# Fitting a nanobody to a PAAR domain

How can one binder satisfy greasy side chains, charges of both signs and exposed backbone, all within a small patch? That is the problem posed by this site of strands and loops on a PAAR domain-containing protein from Gammaproteobacteria.

Target sequence: MPALTCLGDATTHGGKVISATSTMYVEGVQVALVGDSVSCPLHGSNHIQQGDPTVFDNGVQVVVHDCVCECGCKVISFRNEMVD

Starting nanobody: QVQLVESGGGSVQAGGSLRLSCAASGRTESIKFMAWFRQAPGKERENVAVIRWSGGRTYYAESVKGRFTISRDNAKNTVYLQMNSLKPEDTAVYYCAAEEGSSGSPIFPEDYKYWGQGTQVTVSS

Predicted complex (target, then binder):
């Protein structure tokens, strides 16, 4: 499973994940869900459209590395491991 | 303070391989990430690869995926960049960088506090 995407993770367009609404945390940082927001220097703030098809939080897909946002950028997540 | 020293740069024909090394010394216990960046003439410095200091999780820029491998020697406080299938567009000064930790995934030059001197890689067509 790819790394979970958390608040503050970078995007391929030079932006960052700016909201996280899940009930999940990795190392104290909240995990993002589909529909959470990213900033984008090129396109302005928009939303994460893609999540992992096998991992849900209250019925909403959890975001992982390489998931696509509305503007076409992808989240970049590699700082965390699910286990120690 | 952390000091970083790169080595292994040089000239090679397209399709060739090079291996870069970056030795870290000083107060290395605070390092959470190490990375390779590169800068071609007239271009901005761009990320090539990142490795998490503990656990070994890696990230690669799309332009080098499948060709470059970042690795760490746990005993020597050294990171490597194995560069295979080199192309003329890989020609650049390559920099080693270290980050003590911040929120997010550190892929931008401004995320890194410590930098090496750079080593030139030239790939001839």
């Amino acid at each position: 499973m790819p790394a979970l995407t958390c608040l503050g993770d970078a995007t391929t367009h030079g932006g960052k994940v700016i909201s996280a609404t899940s009930t999940m945390y990795v190392e104290g940082v909240q995990v993002a869900l589909v529909g959470d927001s990213v900033s984008c220097p090129l396109h302005g703030s928009n939303h994460i459209q893609q999540g992992d098809p096998t991992v849900f939080d209250n019925g909403v897909q959890v975001v992982v590395h390489d998931c696509v946002c509305e503007c076409g950028c992808k989240v970049i997540s590699f700082r965390n491991e699910m286990v120690d | 303070q952390v000091q970083l020293v790169e080595s292994g740069g040089g000239s090679v024909q397209a399709g060739g391989s090079l291996r870069l090394s970056c030795a870290a010394s000083g107060r290395t216990e605070s390092i959470k990430f190490m990375a390779w960046f590169r800068q071609a003439p007239g271009k901005e410095r761009e990320n090539v690869a990142v490795i998490r200091w503990s656990g070994g999780r890696t990230y690669y820029a799309e332009s080098v995926k499948g060709r470059f491998t970042i690795s760490r020697d746990n005993a020597k406080n050294t990171v490597y960049l194995q560069m295979n299938s080199l192309k003329p567009e890989d020609t650049a000064v390559y920099y080693c960088a270290a980050e003590e930790g911040s929120s997010g995934s550190p892929i931008f030059p401004e995320d890194y506090k410590y930098w090496g001197q750079g080593t030139q890689v030239t790939v001839s067509s």

Numbering is sequential along each chain, not by an antibody scheme. Nothing here is measured in a laboratory: structures are predicted, and each effect is judged by a computed interface score.

The starting nanobody surrounds target Phe78 with side chains from all three binding loops, CDR1 to CDR3. Each trial alters the best design so far, called the incumbent. All replacements are in the nanobody.

## Trial 1: Ser105→Gln

What follows from lengthening this polar CDR3 side chain?

Result: The variant ranks worse. Ser105 hydrogen-bonds to the backbone of target Ala10 and Ile76 and rests against Phe78. Glutamine yields no reliable pose, perhaps because it overshoots partners that a short hydroxyl reaches.

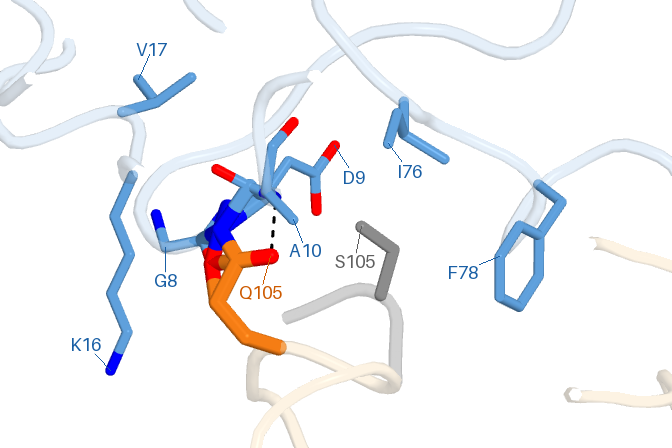
Ser105→Gln near target Ala10, Ile76 and Phe78, with the old side chain gray, the new one orange and target residues blue. Here and below, any dashes link polar atoms that lie close in one sampled model; the discussion ignores those that don't recur across predictions.

## Trial 2: Ser102→Trp

How does a large aromatic fare here in CDR3?

Result: Predicted affinity falls. Ser102 bonds to target Arg79 through its backbone, whereas the variant cannot be placed confidently. The bulky ring may disturb the loop's fit.

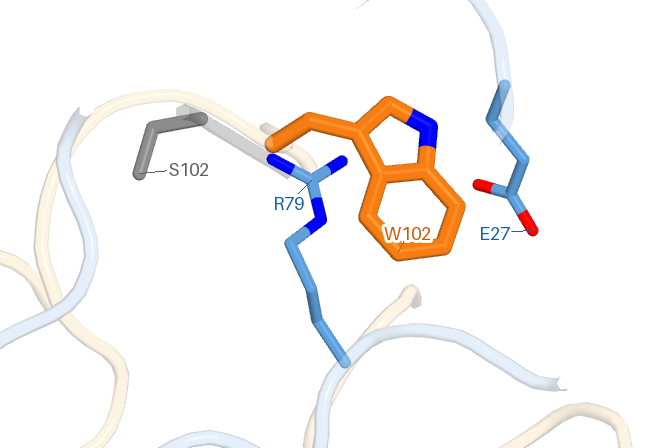
Ser102→Trp, laid onto the earlier pose, near target Glu27 and Arg79.

## Trial 3: Phe108→Tyr

What does adding a hydroxyl to this CDR3 ring do?

Result: The variant is superior by the score and becomes the incumbent. Tyrosine keeps phenylalanine's packing on target Ala10 and Gly14, adds Lys16, and hydrogen-bonds to the backbone of Thr11, Gly14 and Gly15. The hydroxyl probably helps by satisfying exposed backbone. Nanobody Asp111 also gains a salt bridge to target Lys16, and Ser105 a backbone bond to target Asp9.

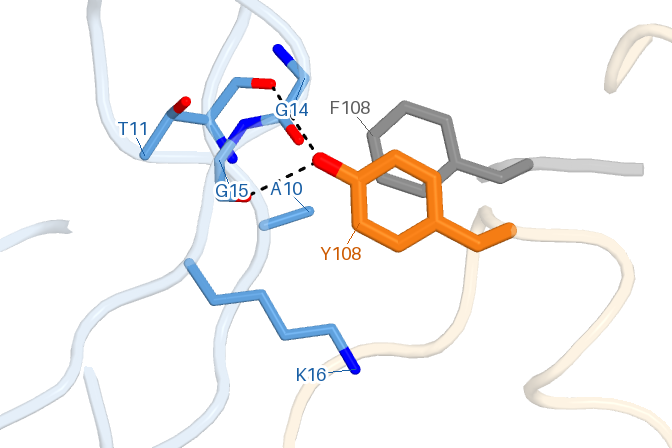
Phe108→Tyr among target Ala10, Thr11, Gly14, Gly15 and Lys16.

## Trial 4: Gly104→Val

What happens when this CDR3 glycine acquires a branched side chain?

Result: The design ranks worse. Gly104 makes a backbone hydrogen bond to target Arg79; valine leaves the pose uncertain, possibly by crowding or stiffening the loop.

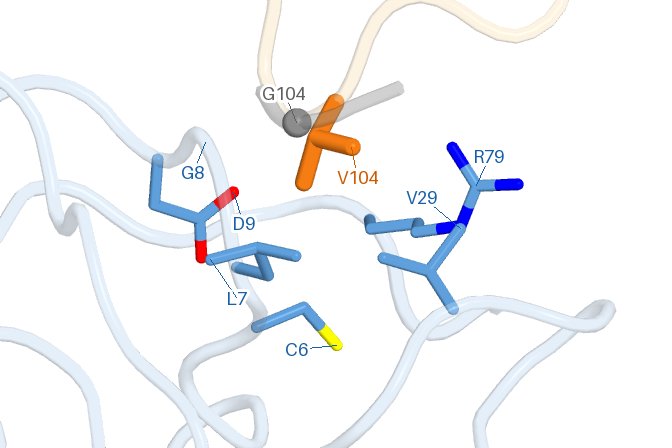
Gly104→Val near target Gly8, Asp9 and Arg79.

## Trial 5: Phe33→Trp and Val50→Pro

How do a larger CDR1 ring and a CDR2 proline fare together?

Result: Predicted affinity is lower, and no dependable pose emerges. Both original residues lie against target Phe78, and Phe33 also meets Arg79. Either added bulk or proline's constrained backbone could spoil that packing.

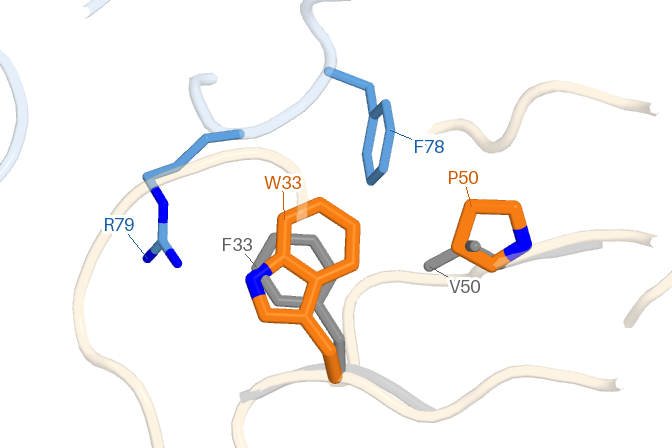
Phe33→Trp and Val50→Pro, laid onto the earlier pose, near target Phe78 and Arg79.

## Trial 6: Tyr59→Phe and Gly101→Arg

What if CDR2 sheds a hydroxyl while CDR3 gains a charge?

Result: This pair is inferior by the score. Tyr59 covers target Ile76 and Phe78, and the Gly101 backbone bonds to target Arg79. The variant has no trustworthy pose. Repulsion between arginines is plausible, but neither replacement is tested alone.

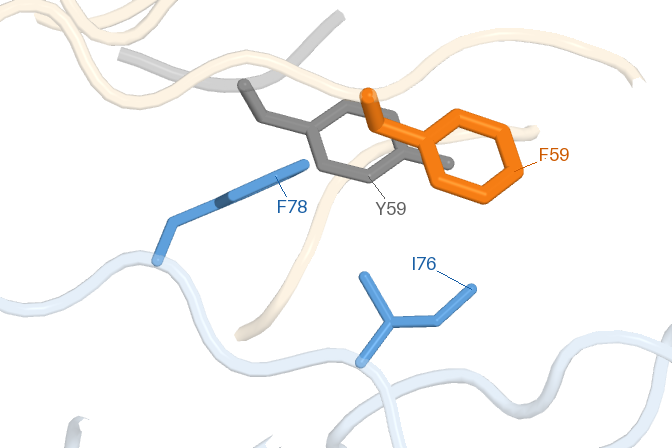
Tyr59→Phe beside target Ile76 and Phe78.

## Trial 7: Arg57→Thr

What comes of a shorter, neutral side chain in CDR2?

Result: Predicted affinity rises, making this the incumbent. Both residues touch target Phe78, so the contacts do not explain the gain. Threonine may simply cost less to hold in place than a long, flexible arginine.

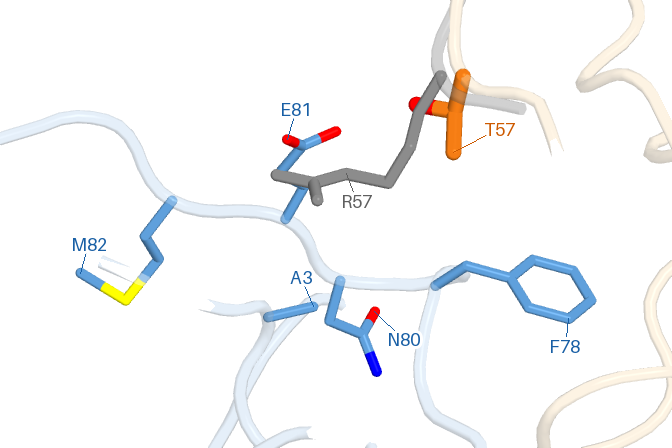
Arg57→Thr near target Phe78, Asn80 and Glu81.

## Trial 8: Thr57→Gly and Ser105→Tyr

What if CDR2 loses a side chain while CDR3 gains a ring?

Result: The variant ranks far worse and has no credible pose. Both original residues contact target Phe78, and Ser105 also bonds to Asp9, Ala10 and Ile76. Alongside trial 1, this suggests limited room at 105, although glycine may share the blame.

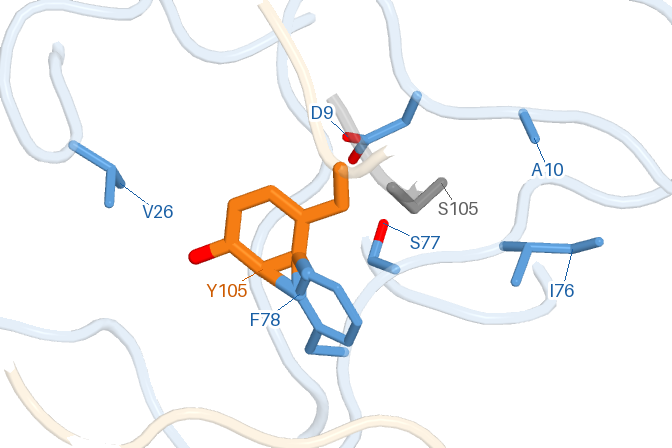
Ser105→Tyr near target Asp9, Ala10, Ile76 and Phe78.

## Trial 9: Glu100→Thr and Ser102→Asn

How does CDR3 respond to losing a charge and gaining an amide?

Result: Predicted affinity is much higher, and both replacements enter the incumbent. Position 100 makes no lasting target contact before or after. Asn102 only grazes target Val29 and Arg79, without serine's backbone bond. However, the backbones of nanobody Gly101 and Ser103 gain bonds to Arg79, and nanobody Arg52 bonds to the target Phe78 backbone. The loop seems to seat better, though neither replacement can be credited alone.

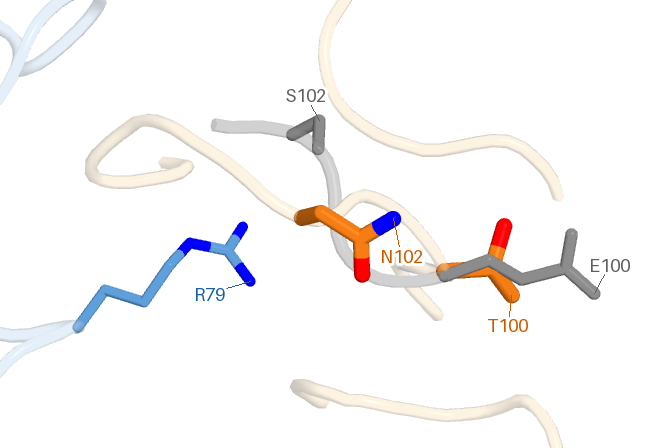
Ser102→Asn and Glu100→Thr near target Arg79, with the old binder laid onto the new pose.

## Trial 10: Glu29→Asp and Gly104→Ser

What do a shorter CDR1 acid and a CDR3 serine bring?

Result: Predicted affinity falls sharply. Neither acid steadily touches the target. Position 104 trades its bond to target Arg79 for packing on Asp9. Nanobody Glu99 loses its salt bridge to Arg79, while nanobody Arg52 leaves the Phe78 backbone, pairs with target Glu27 and approaches the like-charged Arg79. Thr57 also loses a hydrogen bond to target Glu81. This rearrangement probably accounts for the loss.

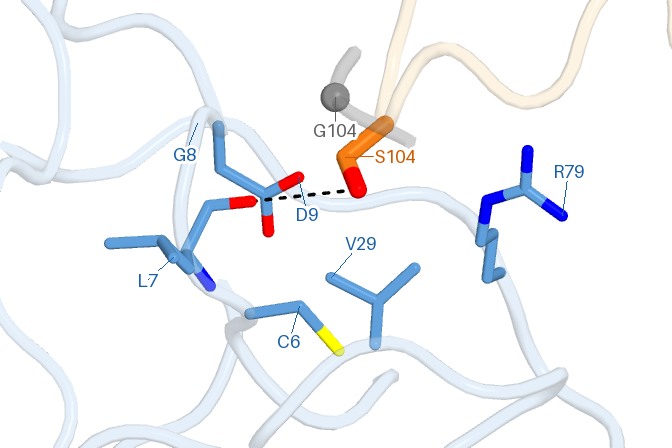
Gly104→Ser near target Asp9 and Arg79.

## Trial 11: Thr57→Arg

How does the original CDR2 arginine fare in the current setting?

Result: It is far inferior by the score. Packing on target Phe78 persists, but threonine's bond to Glu81 gives way to one with the Asn80 backbone. Nanobody Arg52 forms salt bridges with target Glu27 and Glu81, yet loses its Phe78 backbone bond and Arg79 packing. The new bridges apparently do not compensate.

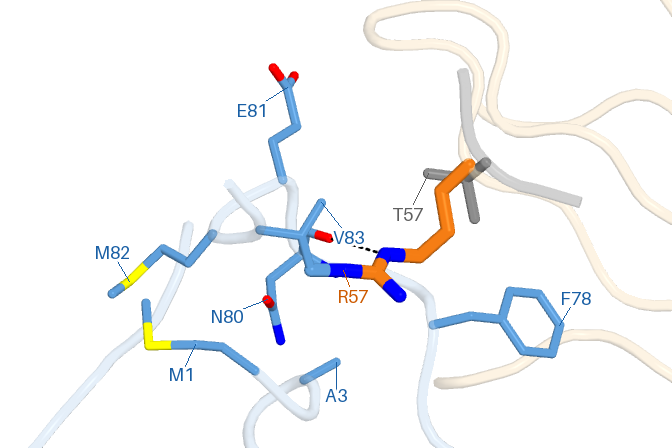
Thr57→Arg near target Phe78, Asn80 and Glu81.

## Trial 12: Ile107→Met and Asp111→Trp

What follows from a flexible chain and an aromatic late in CDR3?

Result: The design ranks far worse, with its pose unresolved. Ile107 nestles against target Ala10 and Phe78, and Asp111 pairs with target Lys16. Tryptophan cannot form that salt bridge, and methionine may fit less snugly; their effects are not separated.

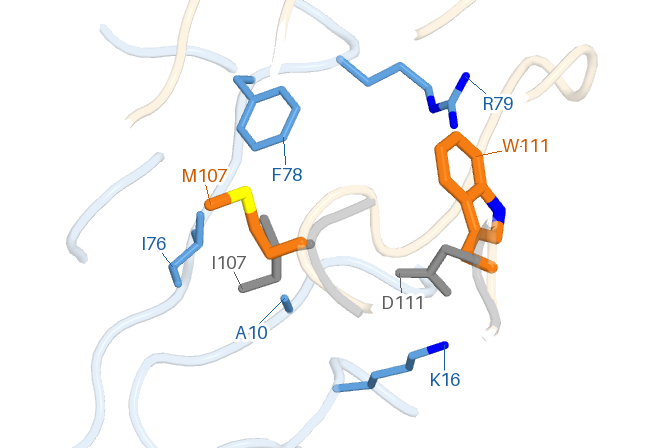
Ile107→Met and Asp111→Trp, laid onto the earlier pose, near target Ala10, Lys16 and Phe78.

## Trial 13: Gly104→Ser

What does this CDR3 serine do by itself?

Result: Predicted affinity is much lower. Where glycine bonds to target Arg79, serine gives no convincing pose. A large loss like that of trial 10 therefore does not require the CDR1 replacement.

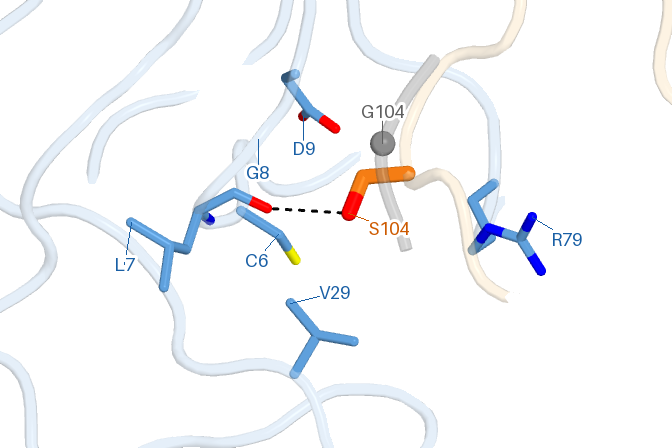
Gly104→Ser near target Gly8, Asp9 and Arg79.

## Trial 14: Lys32→Tyr and Thr57→Arg

How does a CDR1 tyrosine combine with the CDR2 arginine?

Result: The combination ranks far worse. Lys32 brushes target Arg79, whereas tyrosine finds no steady partner. Arg57 touches target Ala3 and Phe78 but lacks threonine's Glu81 bond. The pose shifts, and nanobody Arg52 loses its bonds to the Phe78 and Arg79 backbone. Given trial 11, arginine could suffice to explain the loss.

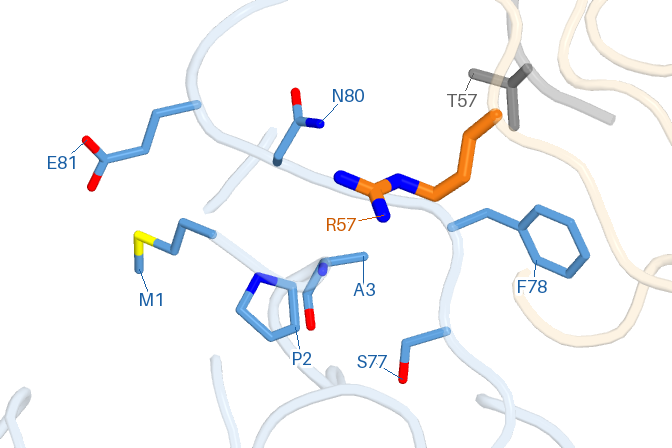
Thr57→Arg near target Ala3, Phe78 and Glu81.

## Trial 15: Asn102→Trp

What does tryptophan do in the altered CDR3?

Result: Predicted affinity falls steeply. Asparagine only skims target Val29 and Arg79, yet tryptophan again prevents confident placement. Light contact does not seem to imply room for a large ring.

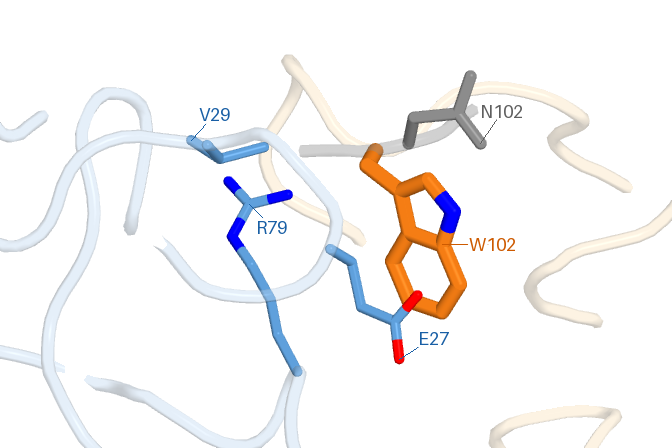
Asn102→Trp near target Glu27, Val29 and Arg79.

## Trial 16: Gly104→Asp

How does an acid fare at this CDR3 position?

Result: It is far inferior by the score. Glycine's backbone bond to target Arg79 gives way to an uncertain pose. Aspartate might attract Arg79, but it also adds bulk and like charge near target Asp9.

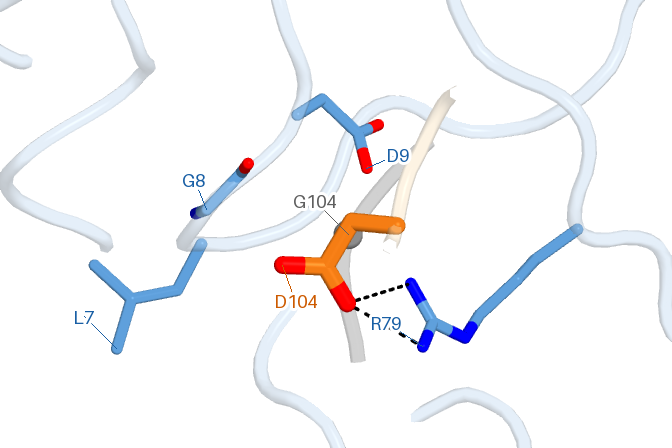
Gly104→Asp near target Asp9 and Arg79.

## Trial 17: Gly104→Ser and Asp111→Glu

What happens when serine accompanies a longer CDR3 acid?

Result: Predicted affinity is about unchanged, so the incumbent stays. In place of glycine's backbone bond, Ser104 hydrogen-bonds to target Arg79 and the Leu7 backbone and touches Gly8. Glu111 preserves the bridge to target Lys16, while nanobody Phe33 and Arg52 lose contact with Arg79. Compared with trial 13, glutamate offsets serine's cost, perhaps because its reach lets the loop settle differently.

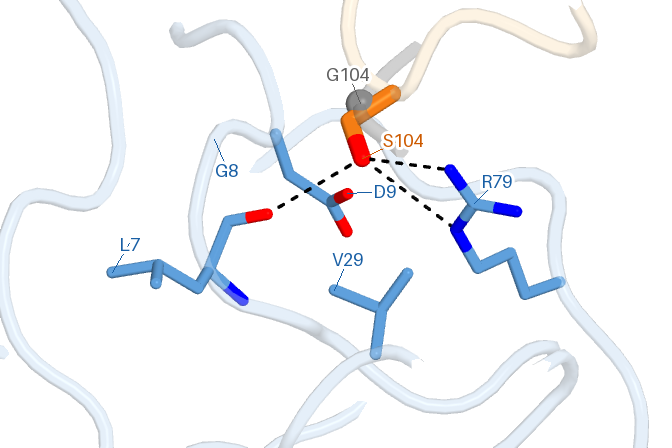
Gly104→Ser near target Leu7, Gly8 and Arg79.

## What this target asks of a binder

The best design comes from trial 9 and carries Arg57→Thr, Glu100→Thr, Ser102→Asn and Phe108→Tyr. It ranks far better than the start, with a confidently predicted interface.

Final nanobody: QVQLVESGGGSVQAGGSLRLSCAASGRTESIKFMAWFRQAPGKERENVAVIRWSGGTTYYAESVKGRFTISRDNAKNTVYLQMNSLKPEDTAVYYCAAETGNSGSPIYPEDYKYWGQGTQVTVSS

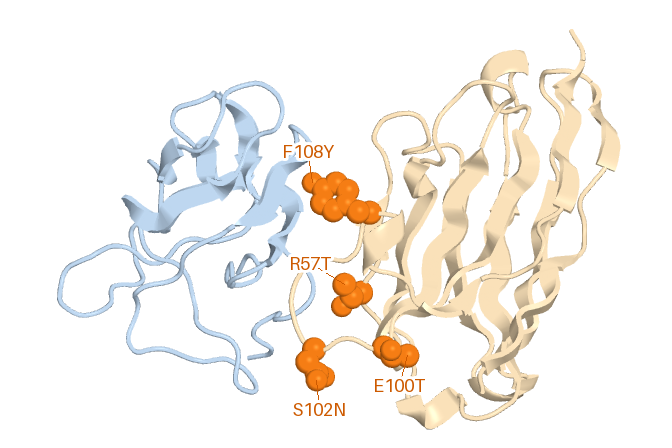
The final complex, with the target pale blue, the binder pale orange and side chains that differ from the start as orange spheres.

The predictions favor enclosing target Phe78 with nanobody Phe33, Val50, Tyr59, Pro106 and Ile107, although none is varied alone. They also favor polar groups that meet exposed target backbone: Tyr108 at Thr11, Gly14 and Gly15, the small Ser105 at Ala10 and Ile76, and Arg52 at Phe78 and Arg79. Target Arg79 is held by nanobody Glu99 and the backbone of Gly101, Ser103 and Gly104, while target Lys16 pairs with an acid at 111.

Compact, neutral side chains are preferred at nanobody position 57 and, as a pair, at 100 and 102. Glycine is the safest choice at 104, where serine breaks even only alongside Glu111. The predictions argue against arginine at 57, tryptophan at 102, valine or aspartate at 104, and larger side chains at 105.